# Designing a helical minibinder against a putative bacterial transcriptional regulator

The starting design was a 92-residue helical minibinder, set against a putative transcriptional regulator from unclassified bacteria. The target sequence may represent just one domain of that protein.

Target sequence: MATLLIADDNMDIRELYKMEFECEGYAVVTAADGVEALEMTKIHCPDLVILDIGMPEKDGLEVIGEISRLNGGTPVIVNTAYPLFKMDFRAHHATSWVEKSSNTDPLISAVRQIVEPDSESGGNGGE

Starting binder: HERAREARRRAARLRKMSREMVIRILKRILEKFGVSEERIEEAVREFESLQAELKSVGAALRILRKVFRDDENDFAILLAFADEIEEALAQQ

Structure prediction before any mutation:
């Protein structure tokens, strides 16, 4: 069973994602900001980090690289409402970018592809 | 790890929530947000068409996301549903 870290500065959204991924059978640890995300990544050694923190902030972009270097290479998915940040050079550290949407199927599929590579039943990466 | 076992137990508790209870909460939330009877019945039919092995709470969230795609209140509706699920879990 994989452990996920979900970082989101909106408490309500963070808890909603937590419930949704717990329904999928994942262990979930949460963080409210980039500093806590770094700390929790060191403490819990999650298999993957989802960064869903206010992406207009420079700290969110810089934390991608820092997390990606932890624990021998922690995969990072950025879930953002701001697709322009994908063009930032710091975005290169992210394993995957998912556009923030009320439909979470792409996010769940991206997680499965990284932590369960033998299981492609999620259907989103079948290109 | 202790976190992995905790998450598994919580996932099991979510799955133990009966389909009927999840449907009741789904209907209540849709009614609270003024959704028409026709749209509520559509959402329930979609929920009931899903295979039994799908997680009931997760399936309801997915249906709410589909029904309220493009709705300005989509996250508020999802959060209200999640809050009701949390209350139901606490009473078990």

The binder sat with its first, fourth and fifth helices facing the target, mainly around the target helix running from Asp12 to Glu24. Binder helix 1 lay against target Glu22 and Cys23 and reached Met1, Ala27 and His44, with binder Arg10 forming a salt bridge to Glu22. On helix 4, binder Val57 rested on target Met19 and Cys23, and Arg65 paired with target Glu20. Helix 5 covered target Asp12, Ile13, Leu16 and Met19, while its Asp74 hydrogen-bonded to target Ser102.

All structures and binding effects described here were predicted by computation, and none was measured in an experiment. Each round's substitutions were made in the binder and judged against the current lead, the best design up to that point.

## Round 1: Leu14Met/Ile85His

Leu14Met/Ile85His produced a large predicted loss, and the starting design remained the current lead. Binder Leu14 on helix 1 had touched target Cys23, and Ile85 on helix 5 had rested on target Met19. The variant could not be placed reliably on the target. A polar histidine may be a poor partner for methionine, but the effects of the two substitutions could not be separated.

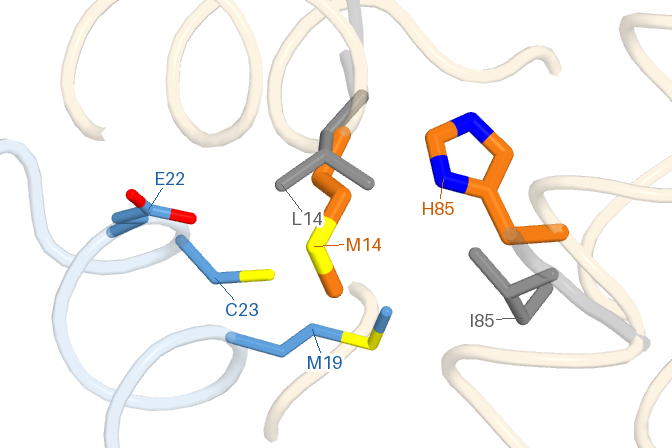
Leu14Met/Ile85His is laid onto the earlier pose, with old side chains in gray, new ones in orange and target Met19, Glu22 and Cys23 in blue. Throughout, dashed lines are the polar contacts of just the one model drawn; only those that persist from model to model count as bonds in the text.

## Round 2: Arg3Glu/Ala82Val

With Arg3Glu/Ala82Val, predicted affinity increased, and both substitutions were carried forward. Near the start of helix 1, binder Arg3 had simply leaned on target His44, whereas glutamate kept that contact and added a hydrogen bond. On helix 5, binder Ala82 had touched target Met19, and the branched valine reached Leu16 as well. Better polar pairing and fuller hydrophobic coverage were both plausible contributions, though neither was tested alone.

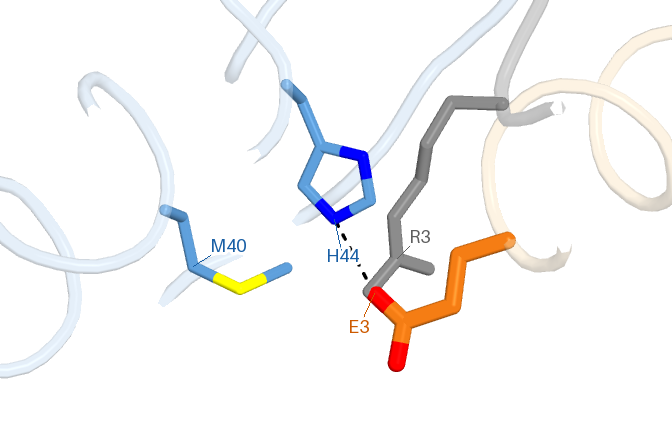
Arg3Glu is shown near target Met40 and His44, with the old binder laid onto the new pose.

## Round 3: Val57Tyr

Val57Tyr was predicted to be very harmful and was dropped. Binder Val57 on helix 4 had sat against target Met19 and Cys23, whose sulfur-containing side chains offer a largely nonpolar surface. With tyrosine, no dependable binding arrangement emerged. The large ring may have been hard to accommodate, or its hydroxyl may have lacked a partner.

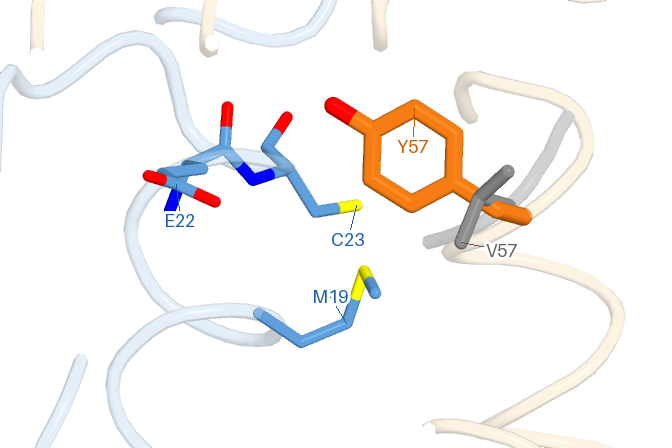
Val57Tyr is shown with target Met19, Glu22 and Cys23.

## Round 4: Val82Asp

Predicted affinity fell sharply with Val82Asp, so valine was retained. Binder Val82 had covered target Leu16 and Met19, and the aspartate variant had no well-defined position on the target. Although the two side chains are similar in size, burying a carboxylate against leucine and methionine would strip away its water with little compensation.

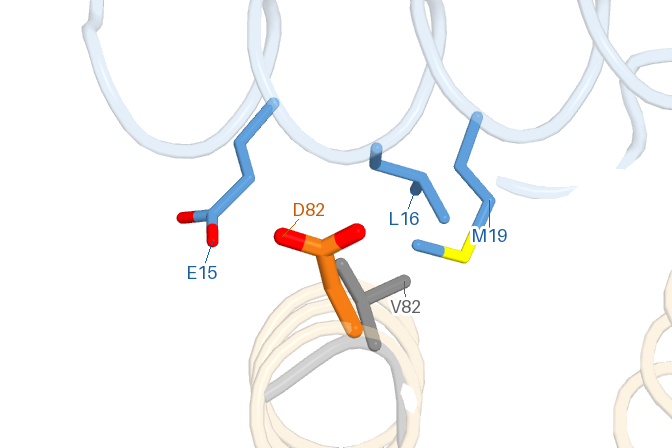
Val82Asp is laid onto the earlier pose beside target Glu15, Leu16 and Met19.

## Round 5: Arg65Tyr

Arg65Tyr gave a predicted loss and was not kept. On helix 4, binder Arg65 had formed a salt bridge with target Glu20. Tyrosine gave this up and lay against the target loop at Ser102 and Asn103, while binder Leu78 also came into contact with Ser102. The added packing apparently did not make up for the missing charge pair.

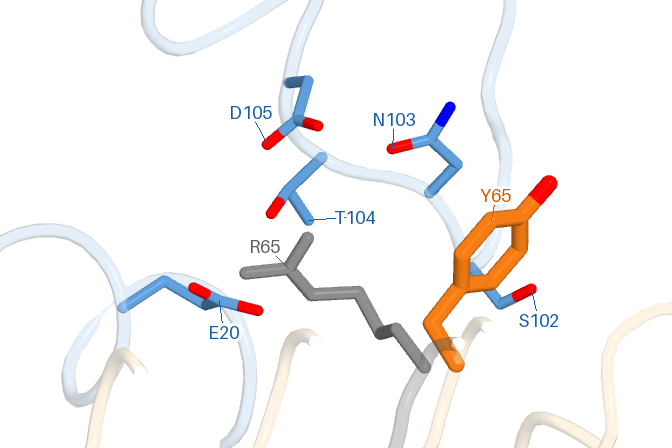
Arg65Tyr is shown with target Glu20, Ser102, Asn103, Thr104 and Asp105.

## Round 6: Arg10Asp/Phe75Met

The pair Arg10Asp/Phe75Met caused a steep drop in predicted affinity, leaving the current lead unchanged. Binder Arg10 had lain along target Lys18 and Glu22, forming a salt bridge with the glutamate despite the lysine's nearby positive charge. Binder Phe75 on helix 5 had covered target Ile13 and Leu16. No convincing complex was obtained for the variant. Reversing a charge and removing an aromatic ring could each have contributed.

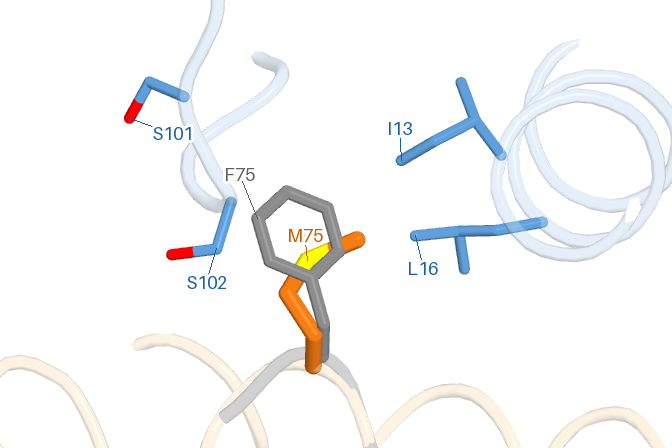
Phe75Met is shown beside target Ile13, Leu16, Ser101 and Ser102.

## Round 7: Arg10Glu

Arg10Glu on its own brought a large predicted loss and was discarded. The binder's salt bridge to target Glu22 was no longer possible, and its placement became uncertain. An acid here might in principle have paired with target Lys18, but the result suggested that Glu22 was the more important neighbor. It also made the charge reversal a plausible cause of the previous round's loss, without clearing Phe75Met.

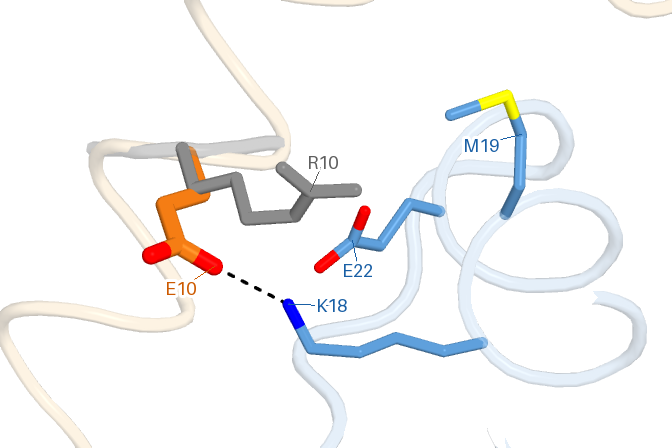
Arg10Glu is shown with target Lys18, Met19 and Glu22.

## Round 8: Leu79Phe

Leu79Phe yielded a large predicted gain, and the variant became the current lead. In the preceding lead, binder Leu79 on helix 5 had touched only target Asp12. Phenylalanine kept that contact and spread across Ile13 and Leu16, probably covering hydrophobic surface that leucine had left poorly filled. Binder Leu78 also gained contact with target Ser102. Binder Asp83 moved close to target Asp12, but any repulsion between them was evidently outweighed.

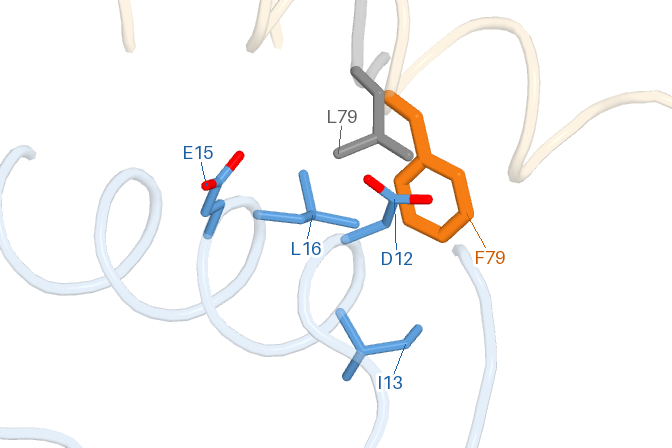
Leu79Phe is shown against target Asp12, Ile13, Glu15 and Leu16.

## Round 9: Val82Tyr

For Val82Tyr, the predicted decrease in affinity was large, and valine stayed. Binder Val82 had by now nestled among target Glu15, Leu16 and Met19, whereas the tyrosine variant found no reliable fit. Although just one helical turn from Phe79, this site seemed to have much less room for a ring. Taken with the aspartate result, this pointed to a preference for a small, nonpolar side chain.

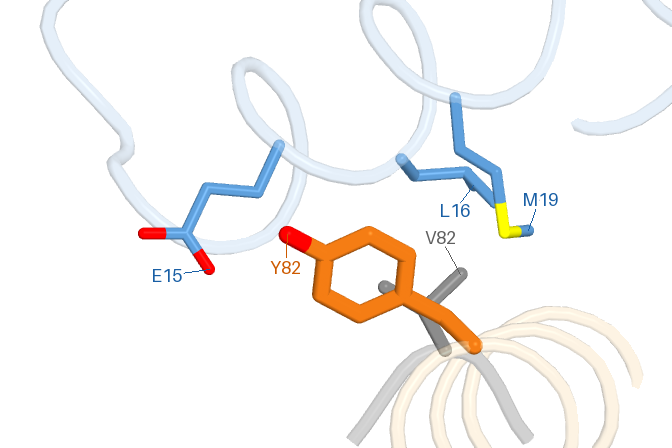
Val82Tyr is shown among target Glu15, Leu16 and Met19.

## Round 10: Glu86Gln

Glu86Gln was predicted to be harmless but offered no real gain, so it was not adopted. Binder Glu86, toward the end of helix 5, had touched target Met19, and glutamine instead hydrogen-bonded to target Glu15. Binder Asp83 also ceased to sit close to the like charge of Glu15. These favorable-looking changes may have been offset by the lost methionine contact, or may have counted for little at the edge of the interface.

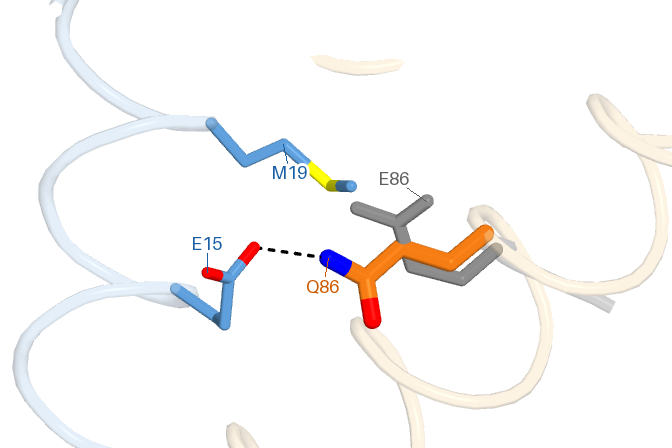
Glu86Gln is shown with target Glu15 and Met19.

## Round 11: Arg10Gln/Val57Phe

Predicted affinity decreased with Arg10Gln/Val57Phe, and neither substitution was kept. Binder Gln10 only grazed target Glu22, without arginine's salt bridge or its contact with Lys18. Binder Phe57 retained valine's contacts with target Met19 and Cys23 and extended to Glu20.

The surrounding interface also adjusted. Binder Lys55 met target Cys23, and Arg65 exchanged a salt bridge with target Asp105 for contact with Ser102, including a backbone hydrogen bond. Binder Arg8 lost touch with target Met1, as did Phe75 with target Leu16. Neither substitution could be singled out as the cause, but a ring at position 57 was at least compatible with a modelled complex.

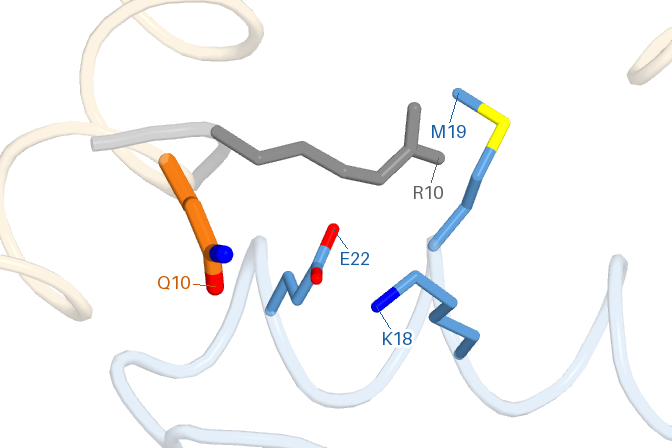
Arg10Gln is shown beside target Lys18, Met19 and Glu22.

## Round 12: Leu14Tyr

Leu14Tyr was predicted to be harmful, and the current lead stood. Binder Leu14 had been touching target Met19 and Cys23, and tyrosine kept both while adding Glu22. On helix 5, binder Glu86 replaced Asp83 as the acid close to target Glu15. Broader contact therefore brought no predicted benefit, perhaps because the bulky ring disturbed how the helices sat.

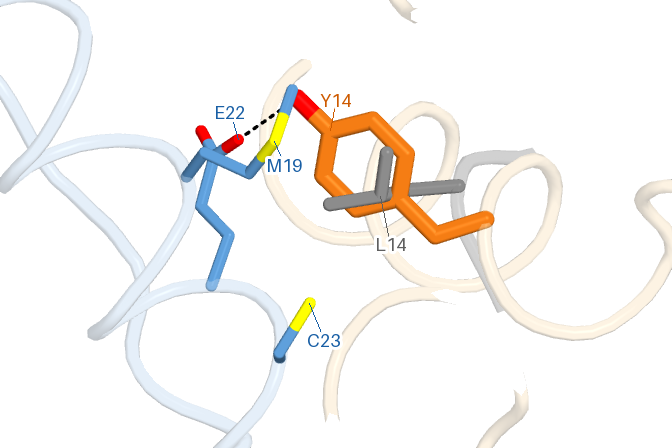
Leu14Tyr is shown with target Met19, Glu22 and Cys23.

## Round 13: Val57His

A large predicted loss followed Val57His, which was set aside. Binder Val57 had spanned target Met19 and Cys23, but histidine touched only Cys23. Binder Glu86 also lost its contact with Met19, while Lys55 gained one with Cys23. Reduced coverage of the methionine was a likely cost. Tyrosine and histidine both fared worse here than the variant containing phenylalanine, hinting that polarity mattered as well as bulk.

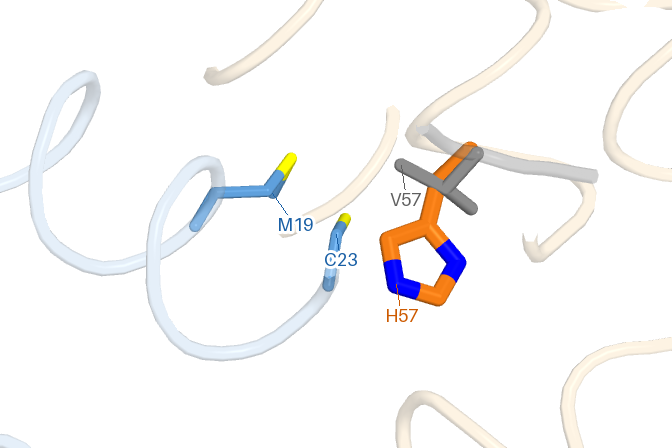
Val57His is shown next to target Met19 and Cys23.

## Round 14: Leu14Val

Leu14Val was predicted to be helpful and was carried into the current lead. The shorter side chain gave up leucine's contacts with target Met19 and Cys23 and rested against Glu22. Neighboring binder Arg15 came to lie on Cys23, while binder Ala7 lost contact with target Ala27. The contacts alone did not clearly explain the gain. A smaller residue may have let helix 1 settle more comfortably, which would also fit the predicted loss with tyrosine.

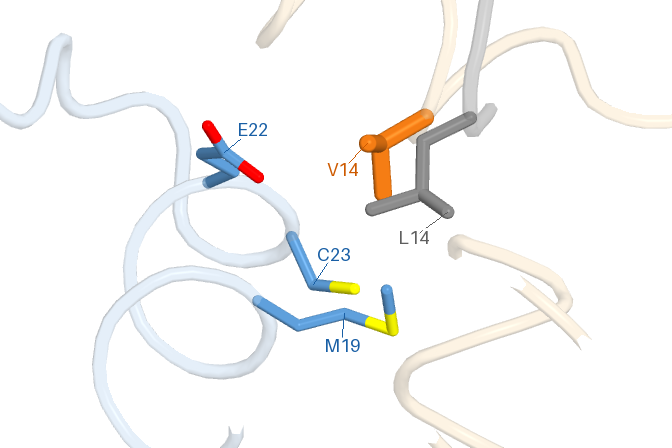
Leu14Val is shown with target Met19, Glu22 and Cys23.

## Round 15: His1Ser

With His1Ser, predicted affinity decreased substantially, so histidine was retained. Neither residue at the binder's N-terminus made a consistent contact with the target, yet the binder shifted its position in the variant. Local contacts did not account for this result, and it gave little basis for assigning histidine a binding role.

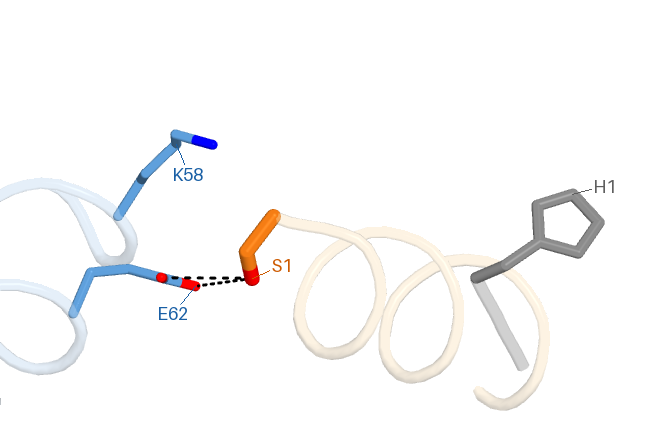
His1Ser is shown with target Lys58 and Glu62, with the old binder laid onto the new pose.

## Round 16: Val82Asp

Val82Asp, now made in a binder carrying Phe79 and Val14, again gave a large predicted loss and was rejected. Binder Val82 had been in contact with target Glu15, Leu16 and Met19, and with aspartate the complex could not be modelled with confidence. The improvements elsewhere did not rescue it. An acid here would probably be both partly buried and repelled by Glu15.

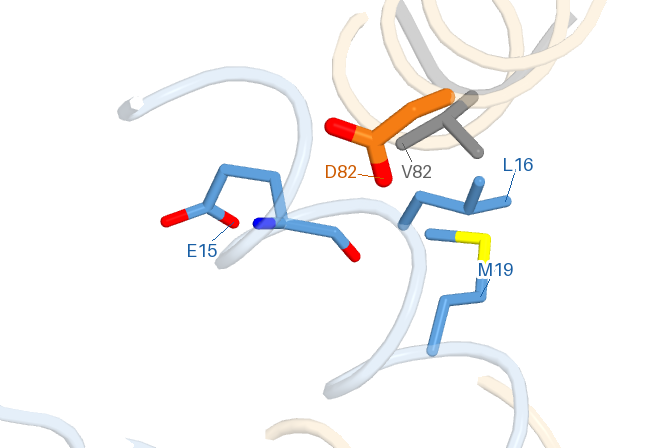
Val82Asp is laid onto the earlier pose near target Glu15, Leu16 and Met19.

## The final design and what the target favors

The best design was the lead from round 14, carrying Arg3Glu/Leu14Val/Leu79Phe/Ala82Val. It showed a large predicted gain over the starting binder, and its interface was modelled with confidence.

Final binder: HEEAREARRRAARVRKMSREMVIRILKRILEKFGVSEERIEEAVREFESLQAELKSVGAALRILRKVFRDDENDFAILFAFVDEIEEALAQQ

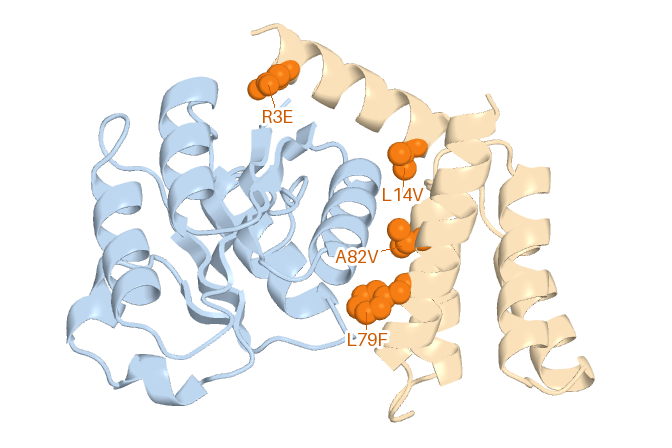
The final complex is shown with the target in pale blue, the binder in pale orange and the side chains that differ from the start as orange spheres.

The predictions favored close hydrophobic coverage of target Ile13, Leu16, Met19 and Cys23, with each side chain sized to its site. Binder position 79 preferred phenylalanine over leucine, while positions 57 and 82 did best with compact, nonpolar valine. Valine was also preferred at position 14, beside target Glu22. Binder Phe75, Leu78 and Ile85 completed the hydrophobic face, although their individual contributions were not isolated.

Around that face, the predictions favored arginine at binder positions 10 and 65, paired with target Glu22 and Glu20. Binder Glu3 hydrogen-bonded to target His44, though it was tested only alongside Val82. Further polar contacts, from binder Asp74 to target Ser102 and from Arg62 to target Asp105, went untested. Position 86 accepted glutamate or glutamine about equally.

The choices to avoid, according to the predictions, were an acid at binder position 10 or 82, tyrosine at 14, 57, 65 or 82, and histidine at 57. Serine at position 1 was also disfavored, for reasons that remained unclear. Added contact was not enough in itself: the models favored covering the target's nonpolar patch without crowding it, while keeping the salt bridges along its edge.